The target is an alphaproteobacterial protein containing an antitoxin Xre/MbcA/ParS toxin-binding domain. The site, addressed here by an antibody Fv, is mostly helical and combines a methionine-rich patch, a polar stretch, and a loop bearing prolines and acidic residues.

Target sequence: MMAEQRQERDEAAEPEIPAAEMQRIVRDMMDRQYRQVLDEPVPALGDKTPRQAVRTKAGRAQVVEWLKYLENGTAKSGNEQMAGYSFAWMWEELGAAGLRQ

Starting Fv: VH: EVQLVESGGGLVQPGGSLRLSCAASGFFLYLFQMHWVRQAPGKGLEWVASIREMLGYKYYADSVKGRFTISADTSKNTAYLQMNSLRAEDTAVYYCARDPVGDGGKISRAFDYWGQGTLVTVSS VL: DIQMTQSPSSLSASVGDRVTITCRASQDISDWLAWYQQKPGKAPKLLIYSASSLQSGVPSRFSGSRSGTDFTLTISSLQPEDFATYYCQQNDIYSPIRTFGQGTKVEIK

Structure prediction before any mutation:
């Protein structure tokens, strides 16, 4: 029964959490993780943190590529709650907003 | 309820290939780091690979680099381990595990949920 | 790579005994260490994270501690259901991989 419920979260007889509430929950989780990752090593940045990497010209270029990668992956995720996530705050926090298309 | 269900194990000849699946429910796989851990019969746990889809990175143990590929399909909430060029020493129960990385909380980076495992036997 | 040396590899104990299992990391990993319990034929179960934090639902007789690169799992009064194999795992924030200790089998005396 419960394994079928995983596949049927969209089909379940149980009341679904309202889409807006679910979206807030997911956005809060993503916000917390992305804020924390700014101070964590990132493999695509040569194991520098985003805050470290952005301090050099070469590192900043890598951060721009990484941010675009995150936006693209989220947009193509196939999950409505994640696809609308805005990374604008991240670009601003890293001082890269002028490089965003 | 959080659940992880592995599938795709079986008997395969050396040099063969298998694809393992880890179907996740009760959470969005994209928001977590997912891992594969294997255990040869009568032996300890060996970490194999991880994927953090949200940040776009993958890592592998030296013993499997170049032969195994971890991936995820977030629309199916499923992680995969493609195993190529299999060897006898790859014989093991393969578990998938969830890592709630980056929460900043008390459970960060530990494997809080595991599947029940799927057996891979590499034998002539 | 970070190596985790776990000891002993096995021990025998009676119900009610205090049991101590140790792990040593080959380099500083701060508190980024977890302990798992595994019973035969079952998946591992998380007991302790962040070196000393007890996972929800785990009995308070389990505790973890750290002194430098030495980590200890203690079972204050062994119960029949605690006979299992225990593993430590490093999950250091600067490590791209995970490393398990070799395991400690706790057997009934």
């Amino acid at each position: 029964m419960m394994a079928e419920q995983r596949q049927e979260r969209d089909e379940a007889a149980e009341p679904e959490i309202p889409a807006a509430e679910m979206q807030r929950i997911v956005r809060d989780m993503m916000d917390r993780q992305y804020r924390q990752v700014l101070d964590e090593p990132v493999p695509a940045l040569g194991d520098k943190t985003p805050r470290q990497a952005v301090r050099t010209k070469a590192g900043r270029a890598q951060v721009v590529e990484w941010l675009k990668y995150l936006e693209n992956g989220t947009a193509k995720s196939g999950n409505e709650q994640m696809a609308g996530y805005s990374f604008a705050w991240m670009w601003e926090e890293l001082g890269a907003a002028g490089l965003r298309q | 309820e959080v659940q992880l269900v592995e599938s795709g194990g079986g008997l395969v000849q050396p040099g063969g290939s298998l694809r393992l699946s880890c179907a996740a429910s009760g959470f969005f796989l994209y928001l977590f780091q997912m891992h594969w851990v294997r255990q040869a019969p009568g032996k300890g746990l060996e970490w194999v690979a991880s994927i953090r889809e949200m940040l776009g990175y993958k890592y592998y143990a030296d013993s499997v680099k170049g032969r195994f590929t971890i991936s995820a399909d977030t629309s199916k909430n499923t992680a995969y381990l493609q195993m190529n060029s299999l060897r006898a020493e790859d014989t093991a129960v393969y578990y998938c595990a969830r890592d709630p990385v980056g929460d900043g909380g008390k459970i960060s980076r530990a494997f809080d949920y595991w599947g029940q495992g799927t057996l891979v036997t590499v034998s002539s | 790579d970070i190596q985790m040396t776990q000891s002993p590899s096995s021990l025998s104990a009676s119900v009610g005994d205090r049991v101590t299992i140790t792990c040593r990391a080959s380099q500083d990993i701060s508190d980024w260490l977890a302990w798992y319990q595994q019973k035969p034929g079952k998946a591992p179960k998380l007991l302790i994270y962040s070196a000393s934090s007890l996972q929800s639902g785990v009995p308070s007789r389990f505790s973890g501690s750290r002194s430098g690169t030495d980590f200890t799992l203690t079972i204050s009064s062994l119960q029949p259901e605690d006979f299992a194999t225990y593993y430590c795992q490093q999950n250091d924030i600067y490590s791209p991989i995970r490393t398990f200790g070799q395991g400690t089998k706790v057997e009934i005396k």

All structures and binding outcomes here are computed, not measured. Numbering is sequential along each chain; antibody residues are marked VH or VL, and unmarked residues belong to the target. Each design modifies the incumbent, the best design so far, which is initially the starting Fv.

The prediction for VH Arg52Pro/Leu55Ile/Gly102Ala with VL Ile93Ser is much poorer binding. In the incumbent, VH Arg52 hydrogen-bonds to Gln33 and forms a salt bridge with Glu40, VH Leu55 rests on Tyr34 and Val37, and VL Ile93 touches Glu40. The variant cannot be placed reliably. Proline can supply neither of the arginine's polar bonds, a plausible cost, although the four changes cannot be separated.

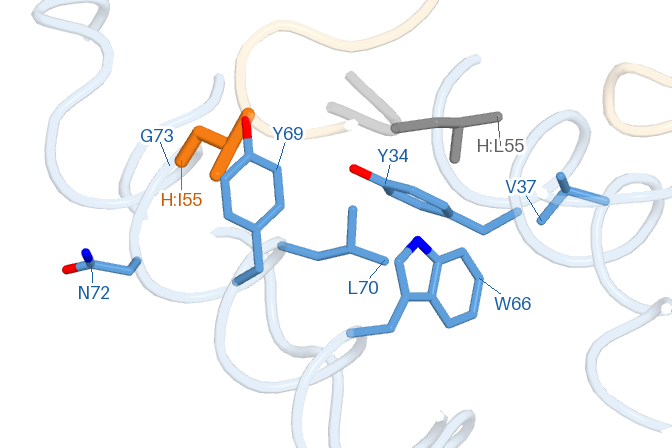
VH Leu55Ile is overlaid on the incumbent's pose, with the old side chain gray, the new one orange, and target residues including Tyr34, Val37 and Leu70 blue. These views use one predicted model apiece and draw its polar contacts as dashes; the text goes by what most predictions agree on, which may be fewer bonds.

VH Tyr57Arg, compared with the incumbent, is predicted to reduce affinity. This CDR-H2 tyrosine lies against Pro43, and no dependable pose emerges with arginine. Aromatic rings pair well with proline, so a flexible, charged side chain probably covers this surface less effectively.

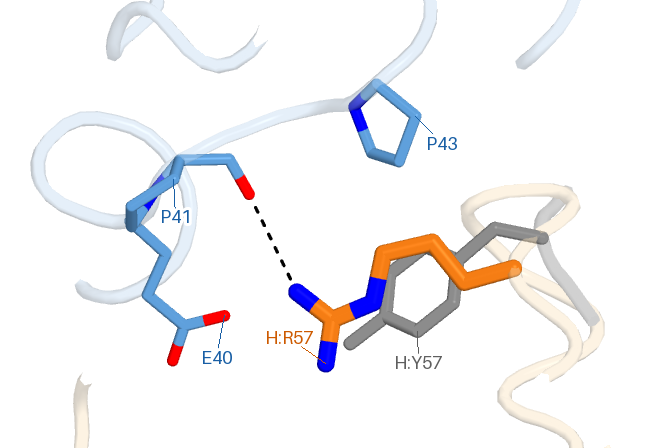
VH Tyr57Arg is shown with target Glu40, Pro41 and Pro43.

In the VH Met54His variant, modelled recognition of the target is poorer than in the incumbent. The methionine fits against Gln33 and Tyr34, and its backbone hydrogen-bonds to Tyr34. The variant's placement is uncertain, but a rigid, polar ring may follow this surface less well than a pliable chain.

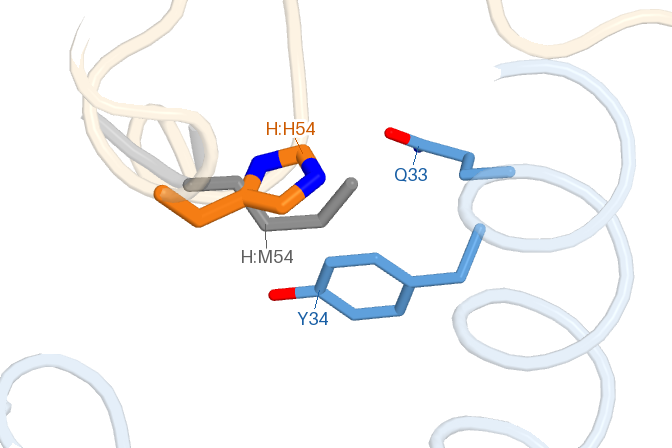
VH Met54His is shown beside target Gln33 and Tyr34.

For VH Phe28Tyr/Tyr30Arg/Gly102Ser with VL Tyr94Asp, the computed verdict is much poorer binding. VH Phe28 ordinarily covers Met22 and Val26, VH Tyr30 meets Met82 and hydrogen-bonds to target Thr74, and VL Tyr94 sits on Pro41. Adding polarity or charge at these nonpolar contacts is a likely liability, though there is no trustworthy structure to confirm it.

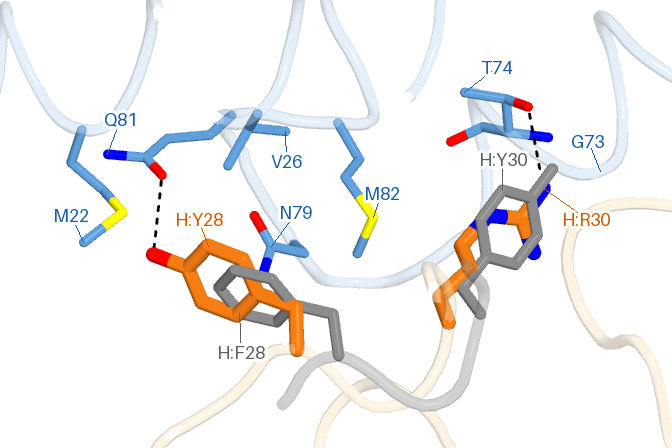
VH Tyr30Arg/Phe28Tyr is shown near target Met22, Val26, Thr74 and Met82.

VH Tyr30Thr/Tyr59Phe/Gly104Ser with VL Tyr94Phe is expected to reduce affinity sharply, and it yields no reliable pose. The phenylalanines keep the rings that meet Pro43 and Pro41. Suspicion therefore falls more on shortening VH Tyr30, which reaches Met82, or on restricting VH Gly104, whose backbone bonds to Gln36.

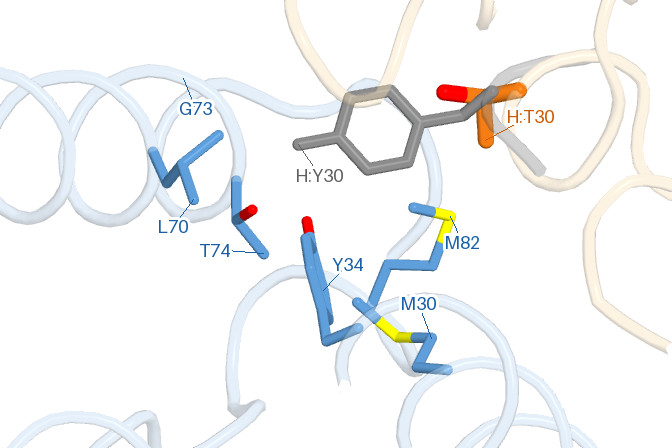
VH Tyr30Thr is shown among target Tyr34, Thr74 and Met82.

With VH Asp103Glu, predicted recognition is about equal to that of the incumbent, which stays in place. The aspartate only grazes Arg32 and Gln36, and the glutamate is similarly peripheral at Met29 and Gln33. The pose shifts and VH Gly104 loses its bond to Gln36, suggesting that this bond is dispensable.

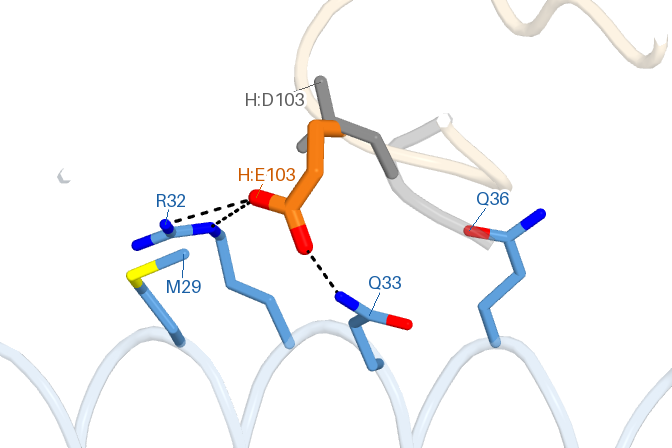
VH Asp103Glu is shown with target Met29, Arg32, Gln33 and Gln36.

The bottom line on VH Phe32Tyr with VL Ser53Thr/Asp92Tyr/Pro96Lys is improved predicted binding. VL Lys96 forms a salt bridge with Asp47, where proline made no lasting contact; the other two VL positions stay off the interface. VH Tyr32 gives up packing on Met29 and merely brushes Gln33. As the pose shifts, VH Phe28 moves from Met22 to Met29, VH Leu31 leaves Met29, and VH Ile107 reaches Gln36. The new charge pair is an attractive explanation, but it is not tested alone. All four changes pass into the new incumbent.

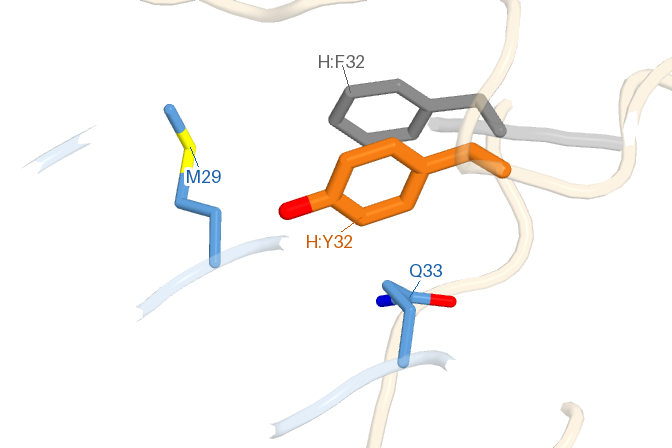
VH Phe32Tyr is shown beside target Met29 and Gln33.

VH Met54Phe with VL Ile93Ser/Lys96Pro/Ile97Leu is predicted to reduce affinity greatly. The changes remove the lysine that pairs with Asp47, shrink VL Ile93 where it now meets Pro41, and again put a ring in place of VH Met54. Any of these could matter, and the complex is too uncertain to say which.

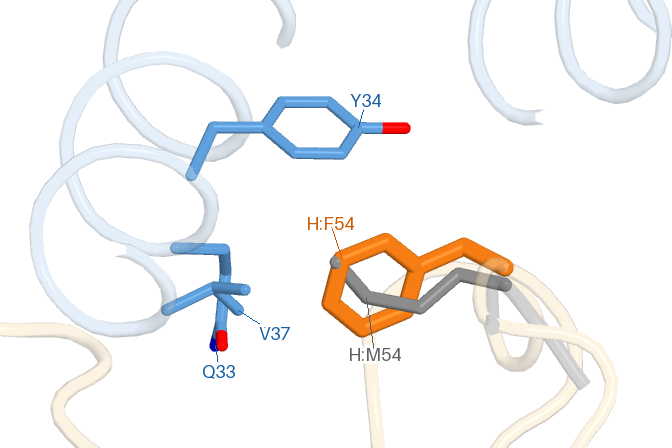
VH Met54Phe is shown with target Gln33, Tyr34 and Val37.

In the design combining VH Phe28Trp/Tyr57Thr/Val101Thr with VL Tyr94Lys, computed recognition is poorer than in the incumbent. In a shifted pose, VH Trp28 covers Met22 and Val26, and VH Thr57 still meets Pro43. However, VH Thr101 loses the valine's packing on Gln33 and Gln36, and both VL Lys94 and VL Ile93 let go of Pro41. Thinner coverage of those surfaces may explain the decline.

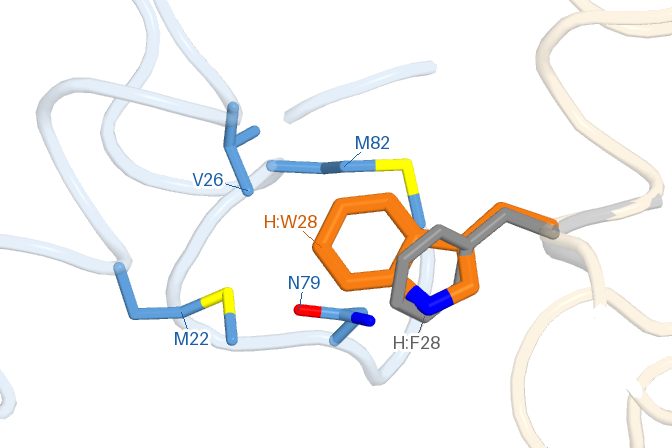
VH Phe28Trp is shown near target Met22, Val26 and Met82, with the old binder laid onto the new pose.

The prediction for VH Arg52Asn/Tyr57Met/Val101Trp/Ile107Asn is much poorer binding, with no credible pose. Neutral asparagine cannot reproduce the VH Arg52 salt bridge to Glu40, and the ring over Pro43 disappears. The two CDR-H3 changes may also disturb packing along Gln33 and Gln36.

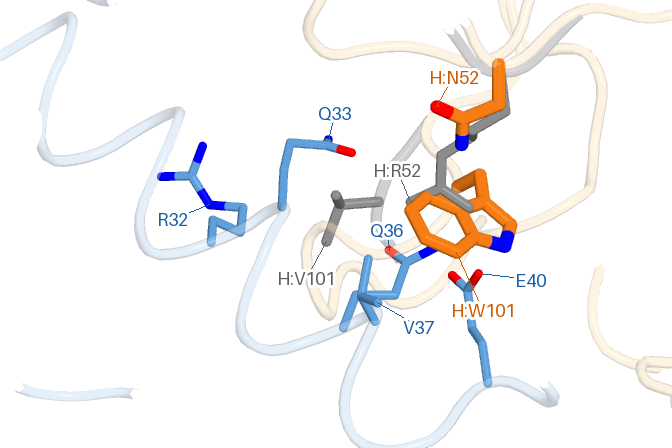
VH Val101Trp/Arg52Asn is overlaid on the incumbent's pose near target Arg32, Gln33, Gln36 and Glu40.

VH Pro100Arg, compared with the incumbent, is predicted to enhance affinity. Neither residue holds a steady contact with the target, so the effect appears indirect. VH Leu31 gains packing on Met29 and a backbone hydrogen bond to Gln33, and VH Ile107 reaches Glu40, while VH Tyr30 loses a bond to the backbone of target Thr74. Replacing the constrained proline may let CDR-H3 and its neighbours settle differently. This design becomes the incumbent.

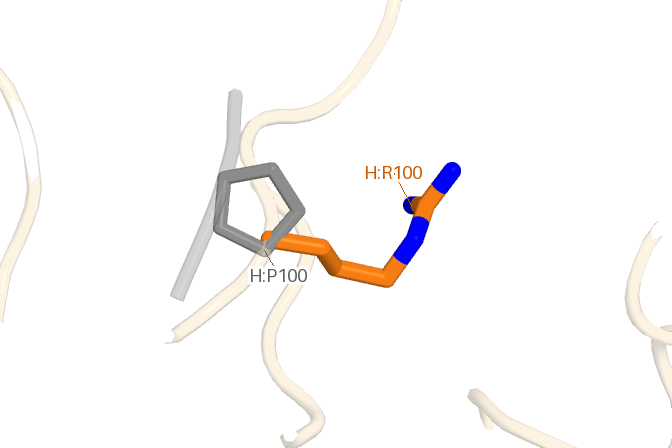
VH Pro100Arg is shown with no target residue close enough to draw.

In the VH Phe28Trp/Tyr32Phe/Val101Tyr/Ile107Val variant, modelled recognition improves over the incumbent. VH Trp28 adds Met22 and Met29 to the phenylalanine's contacts with Val26 and Met82, and the restored VH Phe32 returns to Met29. Broad, nonpolar rings generally suit such adaptable methionine surfaces. VH Tyr101 extends packing from Gln33 to Arg32, VH Val107 meets Gln36 as well as Asp39 and Glu40, and VH Arg52 regains its bond to Gln33. No single change can take the credit, and the same tryptophan appeared earlier in a losing combination. All four are carried forward.

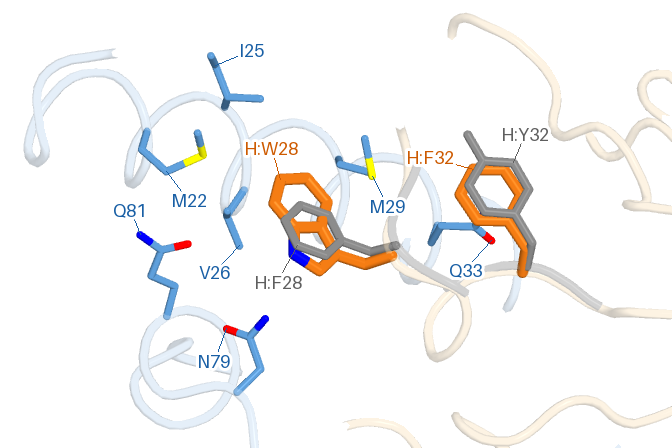
VH Phe28Trp/Tyr32Phe is shown with target Met22, Val26, Met29 and Gln33.

For VH Tyr30His/Phe32Leu/Arg52Phe/Tyr57Arg, the computed verdict is much poorer binding. The design alters the rings that meet Met82, Met29 and Pro43, and removes the arginine linking Gln33 and Glu40. No convincing pose results, perhaps because so many anchors change together.

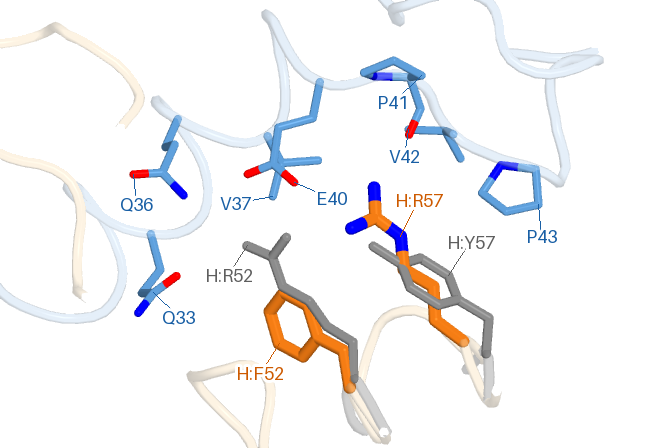
VH Arg52Phe/Tyr57Arg is overlaid on the incumbent's pose near target Gln33, Glu40 and Pro43.

VH Leu55Ile/Gly102Ser/Ser108Ala with VL Tyr94Leu is expected to reduce affinity greatly. The hydrophobic swaps look harmless locally: VH Ile55 keeps Val37 and adds Leu70, and VL Leu94 stays on Pro41. But VH Ser102 lacks the glycine's backbone bond to Gln36, and Arg32 loses both its packing with VH Tyr101 and a salt bridge with VH Asp103. The VH Leu31 bond to Gln33 also goes. One reading is that CDR-H3 needs glycine's conformational freedom to lie along the helix.

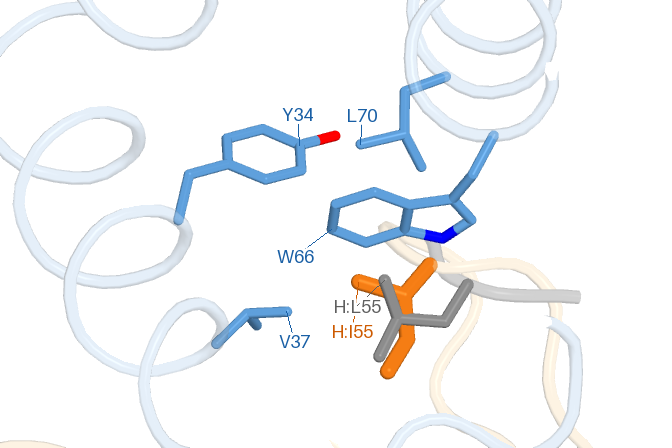
VH Leu55Ile is shown among target Tyr34, Val37, Trp66 and Leu70.

With VH Leu31Ile/Gly102Glu/Lys106Pro and VL Lys96Tyr, predicted recognition is far poorer than in the incumbent. VL Tyr96 lies against Pro41 and Pro43 but forfeits the Asp47 salt bridge. VH Ile31 loses Met82 and the backbone bond to Gln33, while the backbone of VH Glu102 bonds to Arg32 instead of Gln36. The pose shifts, and VH Val107 leaves Asp39 and Glu40. The new packing apparently fails to offset these losses.

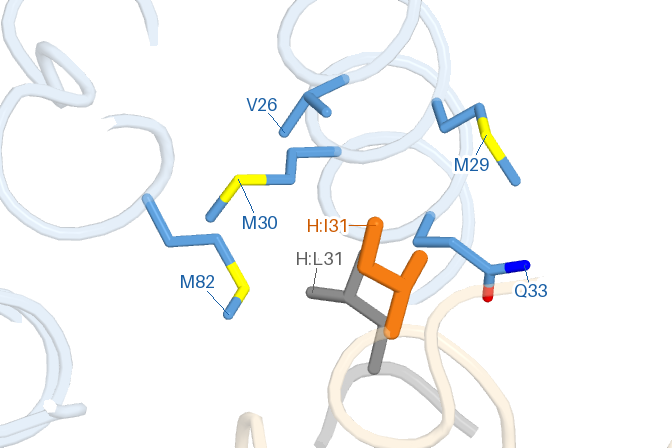
VH Leu31Ile is shown with target Met29, Met30, Gln33 and Met82.

The best design overall therefore carries VH Phe28Trp/Pro100Arg/Val101Tyr/Ile107Val and VL Ser53Thr/Asp92Tyr/Pro96Lys. Its interface is modelled with confidence, and it is predicted to bind far better than the starting Fv.

Final Fv: VH: EVQLVESGGGLVQPGGSLRLSCAASGFWLYLFQMHWVRQAPGKGLEWVASIREMLGYKYYADSVKGRFTISADTSKNTAYLQMNSLRAEDTAVYYCARDRYGDGGKVSRAFDYWGQGTLVTVSS VL: DIQMTQSPSSLSASVGDRVTITCRASQDISDWLAWYQQKPGKAPKLLIYSASTLQSGVPSRFSGSRSGTDFTLTISSLQPEDFATYYCQQNYIYSKIRTFGQGTKVEIK

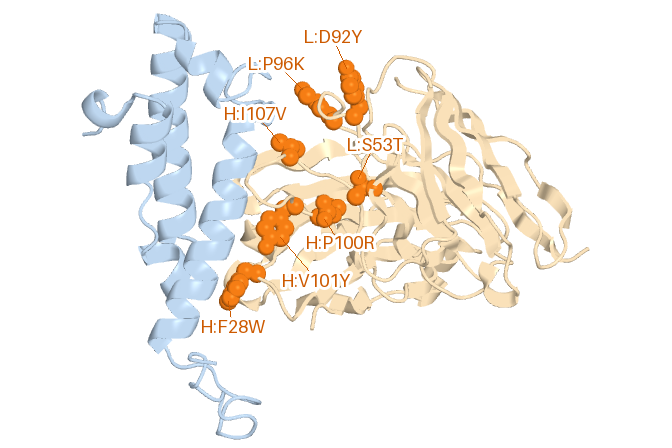
The final complex is shown with the target pale blue, the binder pale orange, and side chains that differ from the start as orange spheres.

Against this target, the predictions favor large hydrophobic side chains over the methionine-rich patch, supplied by VH Trp28, Tyr30, Leu31 and Phe32. Along the stretch from Arg32 to Val37, they favor flexible VH Met54, aliphatic VH Leu55 and Val107, aromatic VH Tyr101, and a backbone bond from VH Gly102. Away from direct contact, they prefer arginine to proline at VH position 100. Target Pro41 and Pro43 are covered by VL Ile93, VL Tyr94 and VH Tyr57. Complementary charges complete the interface: VH Arg52 with Glu40, VH Asp103 with Arg32, and VL Lys96 with Asp47.

The clearest changes to avoid are VH Tyr57Arg and VH Met54His, each predicted to weaken binding on its own. Every design replacing VH Tyr30, Arg52 or Gly102, or VL Tyr94 or Lys96, also fares worse, although always alongside other changes, so the case for keeping each of them is less direct.